Design review: a minibinder against a YadA-like membrane anchor protein

The target was the trimeric autotransporter adhesin YadA-like C-terminal membrane anchor domain-containing protein from Enterobacteriaceae.

Target sequence: MKQRLDKTERRLNAGIAGVTALASIPYVPGSTFSYGIGGGNYRDGNALAAGVQFRTSASTNVRVNVSWDSAGNSAAGVGFAGGW

Starting binder: SEEEVEAMAEDLLEQAEEQIENGGIPRSMVISVLREFLSELRELEEYELEPIEMMIEVVEIVLAELEANQ

Computed backbone of the complex, before any changes:
Amino acid sequence: MKQRLDKTERRLNAGIAGVTALASIPYVPGSTFSYGIGGGNYRDGNALAAGVQFRTSASTNVRVNVSWDSAGNSAAGVGFAGGW
Amino acid sequence: SEEEVEAMAEDLLEQAEEQIENGGIPRSMVISVLREFLSELRELEEYELEPIEMMIEVVEIVLAELEANQ
């Protein structure tokens, strides 16, 4: 029981670090094409993320990113945004 | 263009090496995230979007360099 809870906590911490890393990619504002790497830490978890962001028109934008965490898991995201 | 791909690969490699050397991040972790990134980009390759195709080439170059120096 206790070993399972400790393992779960480590994986959750790593996952939160992964989300933190995804949020930390410092994409260049105003750029038509941007890419980067971000990092994240949460308690005993850490993670790295990479991504690309590019304009699909004057008013639309796409972002693709992934993370890899200290527990050996990955997460991916795709975003689309428009504005006027 | 081939020149843009080379410039982007050089820049991404520099960013990755900075994280390894000064950020204390394991080389294997950088390789892992870039492998996952490449995998995700390849799933989008069918849409024939130039930024995706360029980024695939860039990541392939950077991974080759990082793996050669393990």
């Amino acid at each position: 029981m206790k070993q399972r809870l400790d393992k779960t906590e480590r994986r959750l911490n790593a996952g939160i670090a992964g989300v933190t890393a995804l949020a930390s990619i410092p994409y260049v504002p105003g750029s038509t094409f941007s890419y980067g790497i971000g990092g994240g830490n949460y308690r005993d978890g850490n993670a790295l993320a990479a991504g690309v962001q590019f304009r699909t028109s004057a008013s639309t934008n796409v972002r693709v990113n992934v993370s890899w965490d200290s527990a050996g898991n990955s997460a991916a995201g795709v975003g689309f945004a428009g504005g006027w | 263009s081939e020149e843009e791909v080379e410039a982007m690969a050089e820049d991404l490699l520099e960013q990755a090496e900075e994280q390894i050397e000064n950020g204390g991040i394991p080389r294997s972790m950088v390789i892992s995230v870039l492998r996952e990134f490449l995998s995700e980009l390849r799933e989008l390759e069918e849409y024939e979007l130039e930024p995706i195709e360029m980024m695939i080439e860039v990541v392939e170059i950077v991974l080759a360099e990082l793996e050669a120096n393990q």

All structures and binding effects described here were predicted rather than measured.

1. The first design, Asp11→Tyr, was predicted to bind far worse than the starting binder. Asp11, on the binder's first helix, had lain against target Tyr35 and hydrogen-bonded to it. The mutant could not be placed reliably, so its contacts were unknown, but a bulky ring may have been a poor substitute for the short carboxylate. The starting binder remained the incumbent.

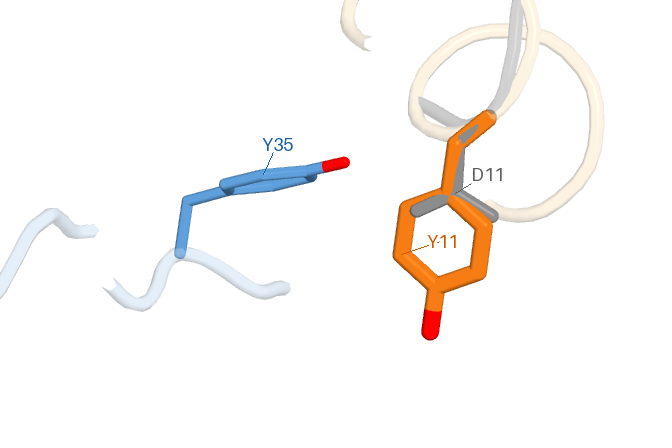
Asp11→Tyr overlaid on the earlier pose beside target Tyr35, with the old side chain gray, the new one orange and the target blue. Dashes in these pictures mark polar contacts in a single prediction; a bond that most other predictions lack is treated as absent in the text.

2. In silico, Asp11→Glu lowered affinity and was dropped. Glutamate kept the charge and added one methylene, yet gave no dependable binding mode. Together with the tyrosine result, this suggested that the hydrogen bond to target Tyr35 depended on aspartate's short reach.

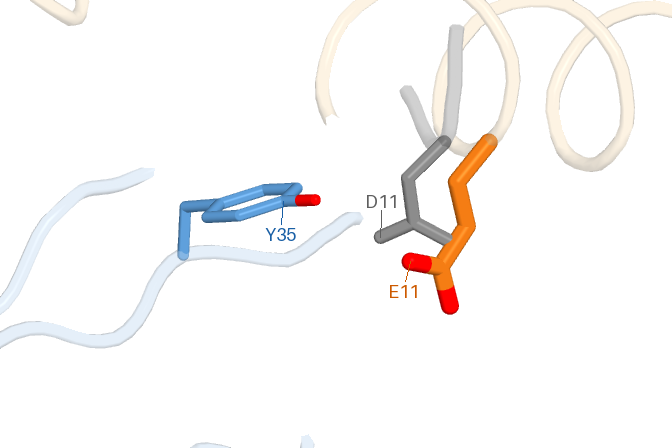
Asp11→Glu beside target Tyr35.

3. Met8→Lys weakened predicted binding, and the incumbent stood. Met8, on the first helix, had rested against target Phe33 and Tyr35. The mutant's position was uncertain, but those rings probably suited a nonpolar thioether better than a charged amine, which is costly to remove from water.

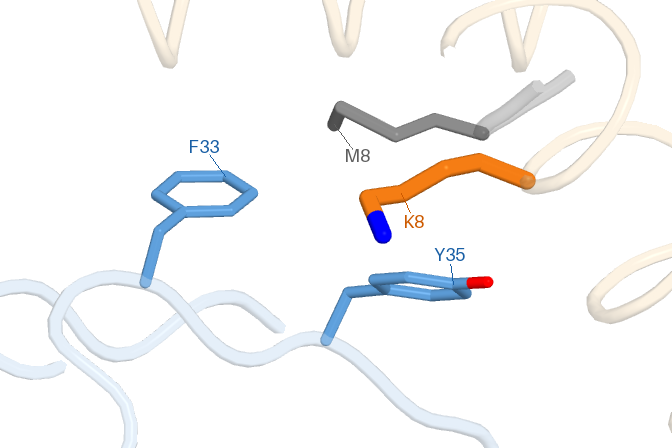
Met8→Lys with target Phe33 and Tyr35.

4. The set Gln15→Met/Ser32→Asn/Leu49→Met outperformed the incumbent in the predictions and was carried forward. On the first helix, Gln15 had only grazed target Tyr35, Gly36 and Ile37, whereas Met15 settled against Tyr35. In a binder loop, Met49 turned a marginal contact with target Phe54 into steady packing. Asn32, on the second helix, met target Trp68 as serine had. Flexible nonpolar chains reaching aromatic rings plausibly explained the gain, although no mutation was tested alone.

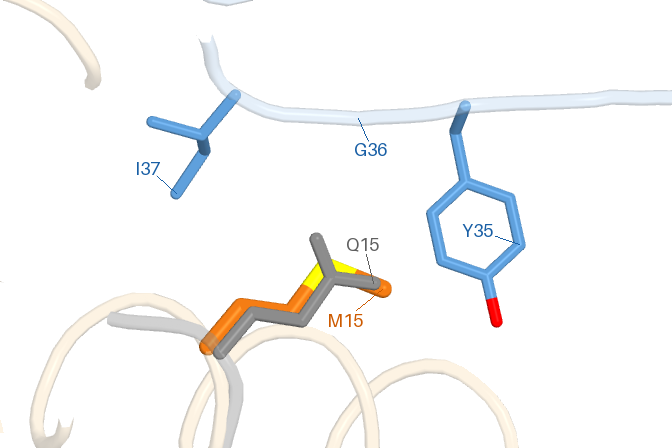
Gln15→Met with target Tyr35, Gly36 and Ile37.

5. Next came Leu12→Gln/Val30→Ile/Leu34→Met, which greatly worsened modelled binding and was discarded. Leu12, on the first helix, had contacted target Ile37. On the second, Val30 had met target Leu48, and Leu34 had brushed target Ala50. No reliable complex emerged. A polar amide facing Ile37 was a likely liability, but its effect could not be separated from the others.

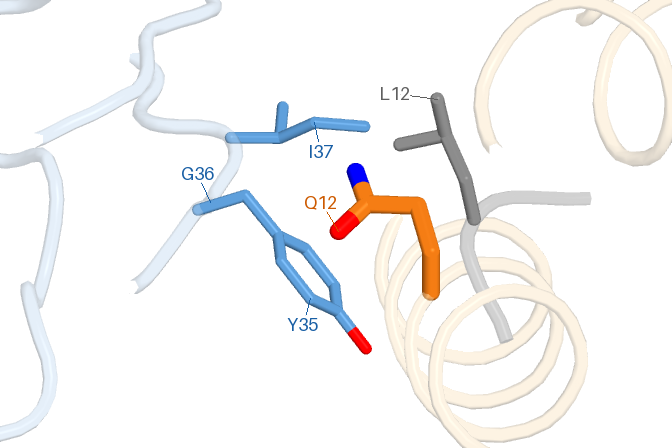
Leu12→Gln with target Tyr35, Gly36 and Ile37.

6. In silico, Val33→His/Arg42→Glu/Pro51→Asn sharply lowered affinity and was rejected. Val33, on the second helix, had nestled among target Leu48, Ala49, Val66, Ser67 and Trp68. Pro51, on the third, had touched target Phe33 and Phe54, while binder Arg42 had no lasting contact. The mutant found no convincing placement. Histidine may have been too large and polar for valine's site, though the charge reversal or the loss of proline could also have mattered.

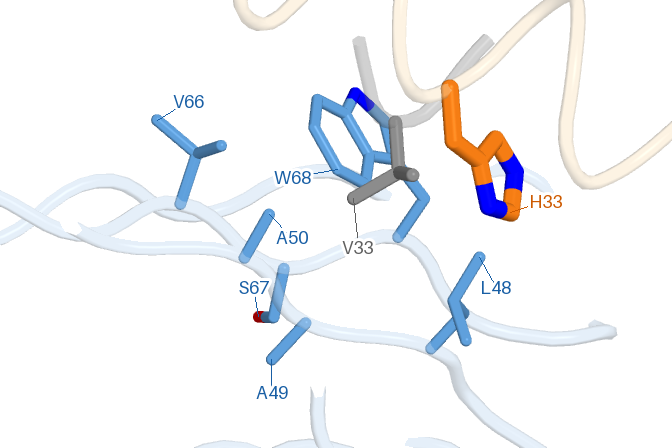
Val33→His among target Leu48, Ala49, Ala50, Val66, Ser67 and Trp68.

7. Val33→Ala/Phe37→His/Met55→Ile greatly weakened predicted binding and was not kept. Phe37, a helical turn from Val33, had covered target Ala50, Gly51, Val52 and Val66, where the small alanine and glycine presumably left room for a ring. Met55, on the third helix, had met target Tyr35 and Val52. The new contacts were unresolved, but shrinking one side chain, making another polar and branching the third probably disrupted nonpolar packing.

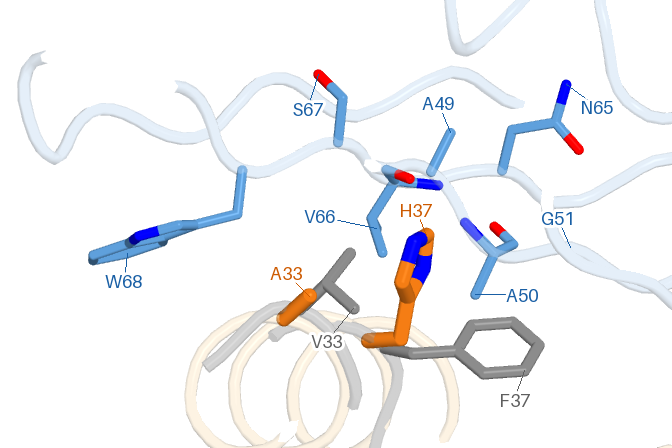
Phe37→His and Val33→Ala overlaid on the earlier pose, near target Ala49, Ala50, Gly51, Val66 and Trp68.

8. Against the incumbent, Ala16→Tyr fell far short in the predictions and was set aside. Ala16, on the first helix, had only skimmed target Ile37, and the mutant had no trustworthy pose. That light contact apparently did not mean spare room: tyrosine may have crowded either the target or the binder's own helices.

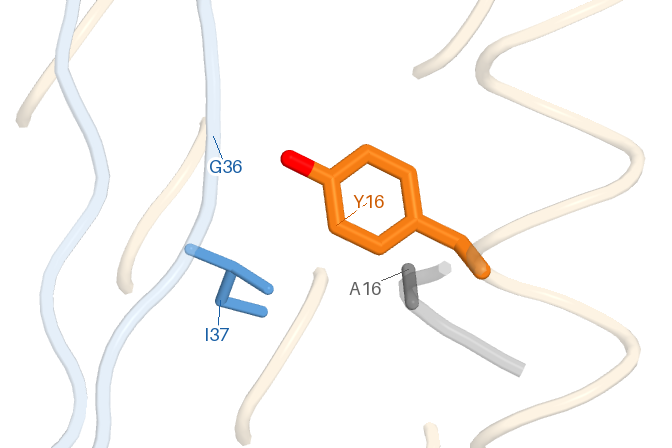
Ala16→Tyr near target Gly36 and Ile37.

9. The next design was Asp11→Arg/Glu36→Gln/Met55→Phe, which made computed binding much worse and was dropped. In the incumbent, Asp11 had hydrogen-bonded to target Tyr35, which binder Met55 also touched. Glu36, on the second helix, had lain against target Trp68 and hydrogen-bonded to target Ser74. The mutant's arrangement was undetermined. The loss fitted the earlier sensitivity of Asp11, but neutralizing Glu36 or enlarging Met55 could have contributed.

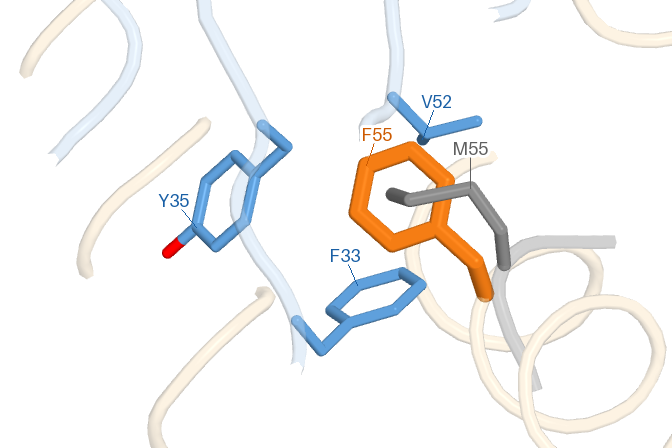
Met55→Phe with target Phe33, Tyr35 and Val52.

10. In silico, Met8→Gln/Asn32→Gln/Met55→Gln cut affinity steeply, leaving the incumbent in place. The methionines had together covered target Phe33, Tyr35 and Val52, while Asn32 had touched target Trp68. No dependable pose was found. Glutamine is close to methionine in length, so added polarity over this nonpolar patch seemed a likelier cause than size.

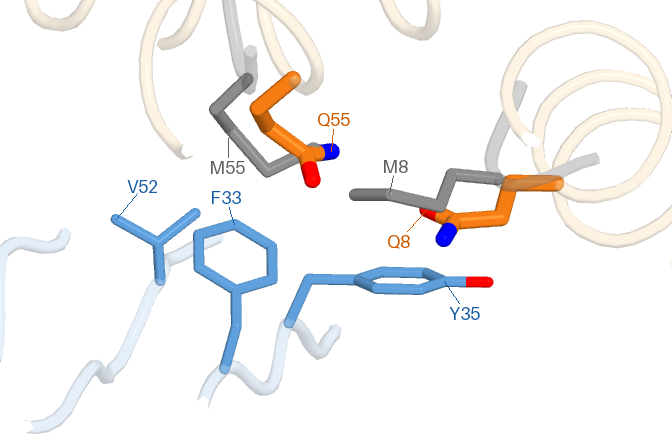
Met55→Gln and Met8→Gln with target Phe33, Tyr35 and Val52.

11. Gln19→Tyr/Val30→Ile/Phe37→Leu severely weakened predicted binding and was rejected. On the first helix, Tyr19 packed against target Ile37 and hydrogen-bonded to its backbone, where glutamine had hardly reached. Ile30 still met target Leu48, and Leu37 retained target Ala50, Gly51 and Val66 but lost Val52. Binder Val33, Glu36 and Met55 gained contacts with target Ala50, Val66 and Phe33, respectively, while Glu36 lost its hydrogen bond to target Ser74. The added contacts may not have offset the missing phenyl ring, although that mutation was not isolated.

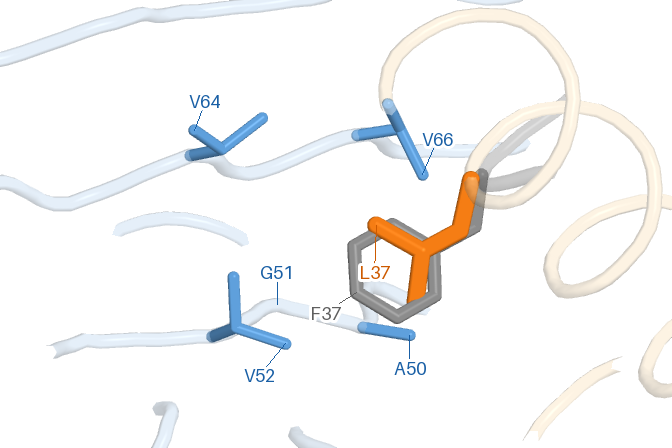
Phe37→Leu with target Ala50, Gly51, Val52, Val64 and Val66.

12. The set Met15→Val/Phe37→Met/Ile52→Ala underperformed the incumbent by a wide predicted margin and was discarded. Met15 had contacted target Tyr35, Phe37 the patch around target Gly51, and Ile52, on the third helix, target Phe54. The mutant could not be positioned with confidence. All the replacements were nonpolar but smaller, suggesting that hydrophobicity without enough reach or bulk was insufficient.

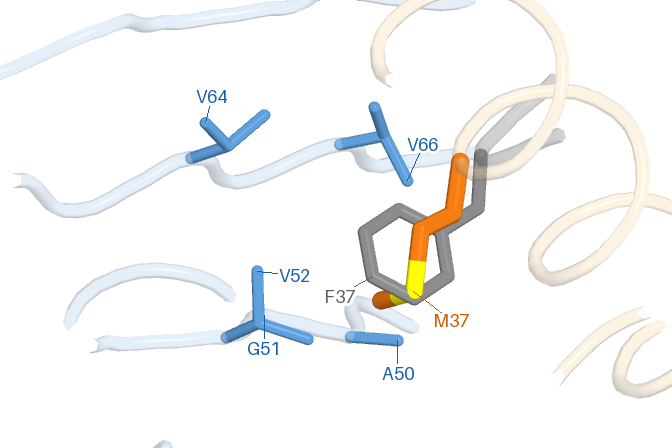
Phe37→Met with target Ala50, Gly51, Val52, Val64 and Val66.

13. Then came Gly23→Arg, which greatly improved predicted binding and became the incumbent. Neither residue, at the end of the first helix, held a steady target contact in this comparison, though binder Gln19 gained packing against target Ile37. The contacts did not account for so large a gain. Arginine may have steadied the helix or offered long polar reach toward the target.

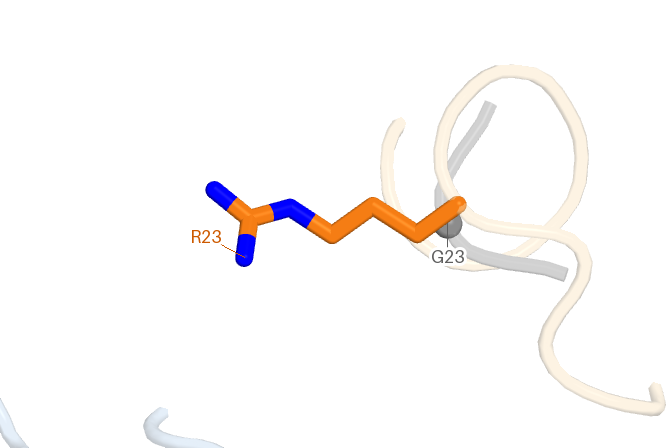
Gly23→Arg, with no target residue close enough to draw.

14. In silico, Ala16→Val/Glu36→Ile/Met54→Phe lowered affinity drastically and was not retained. Glu36 had lain against target Trp68 and Ser74. Ala16 and the third helix's Met54 had only brushed target Ile37 and Phe33, respectively. Without a credible complex, the cause stayed open: added bulk at the margins, loss of a polar partner for Ser74, or β-branched residues straining the helices.

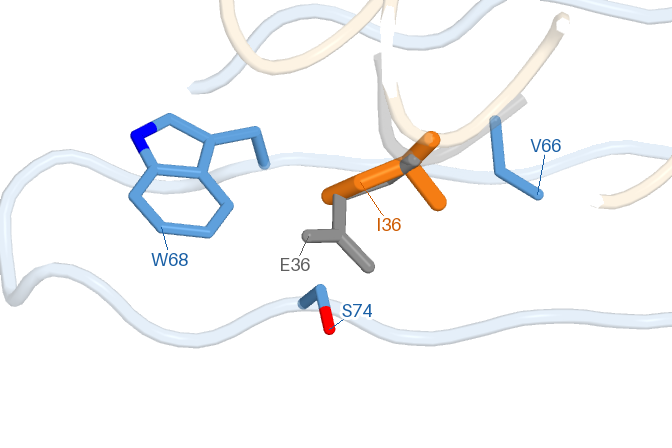
Glu36→Ile with target Val66, Trp68 and Ser74.

15. Val58→Ala improved predicted binding and was carried forward. This third-helix position had no persistent target contact before or after. Elsewhere, binder Leu12 gained target Tyr35, and binder Met15 gained target Gly36 and Ile37. Binder Gln19, Leu44 and Pro51 lost target Ile37, Val64 and Phe54, respectively. The smaller side chain may have acted indirectly, letting the helices settle differently on the target's strands.

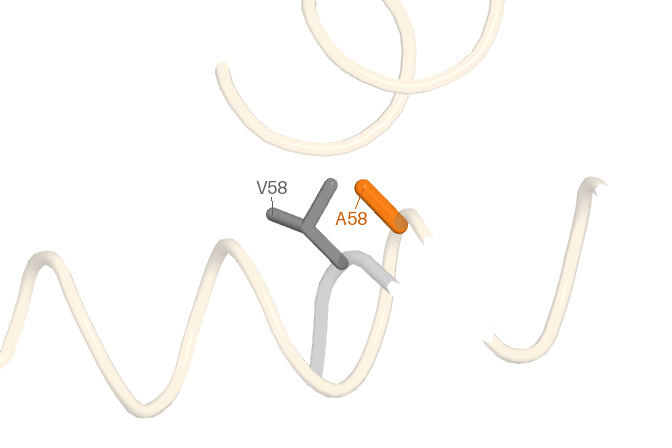
Val58→Ala, with no target residue near enough to show.

16. Compared with the incumbent, Gln19→His came out about level in predicted binding and was not adopted. Both side chains rested on target Leu48, and binder Ile52 picked up a contact with target Phe54. Either polar residue seemed able to serve at this first-helix site.

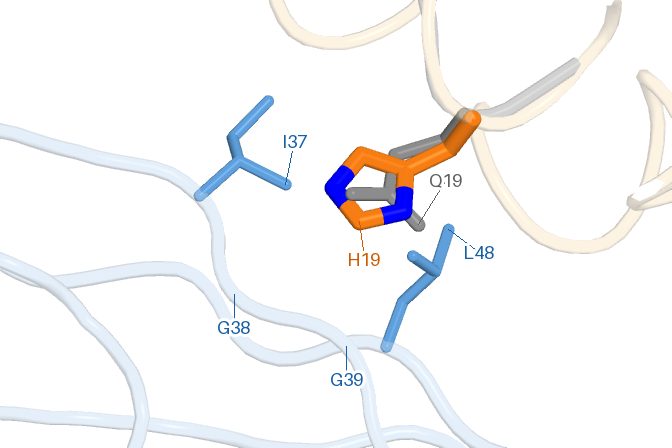
Gln19→His with target Ile37, Gly38, Gly39 and Leu48.

The best design overall was design 15, which carried Gln15→Met/Gly23→Arg/Ser32→Asn/Leu49→Met/Val58→Ala. It was predicted to bind far better than the starting binder, with a confidently modelled interface.

Final binder: SEEEVEAMAEDLLEMAEEQIENRGIPRSMVINVLREFLSELRELEEYEMEPIEMMIEAVEIVLAELEANQ

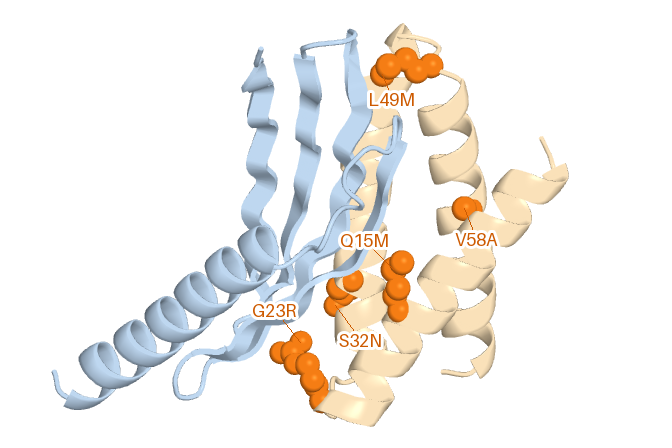
The final complex, with the target pale blue, the binder pale orange and side chains that differ from the start as orange spheres.

Against this target, the predictions favored well-fitted nonpolar side chains laid across its strands. On the binder's second helix, that meant compact Val33 between target Leu48 and Trp68, and aromatic Phe37 over target Ala50, Gly51 and Val52. Every design replacing either fared far worse, though always with other mutations present. Binder Met8, Leu12, Met15, Met49 and Met55 together covered target Phe33, Tyr35, Ile37 and Phe54.

The favored polar residues on the binder were short Asp11, hydrogen-bonded to target Tyr35, and long Arg23. Although it showed no steady contact when introduced, Arg23 in the final model lay against target Gly39 and hydrogen-bonded to target Asn41, Asn46 and the Gly40 backbone, a possible explanation for its benefit. Small residues also had a place: alanine was preferred to tyrosine at binder position 16 and to valine at 58.

The single mutations argued against lengthening Asp11, putting a charge at Met8 or adding a large ring at Ala16. Less directly, the combined mutations argued against shrinking the binder's nonpolar contact residues or making them polar.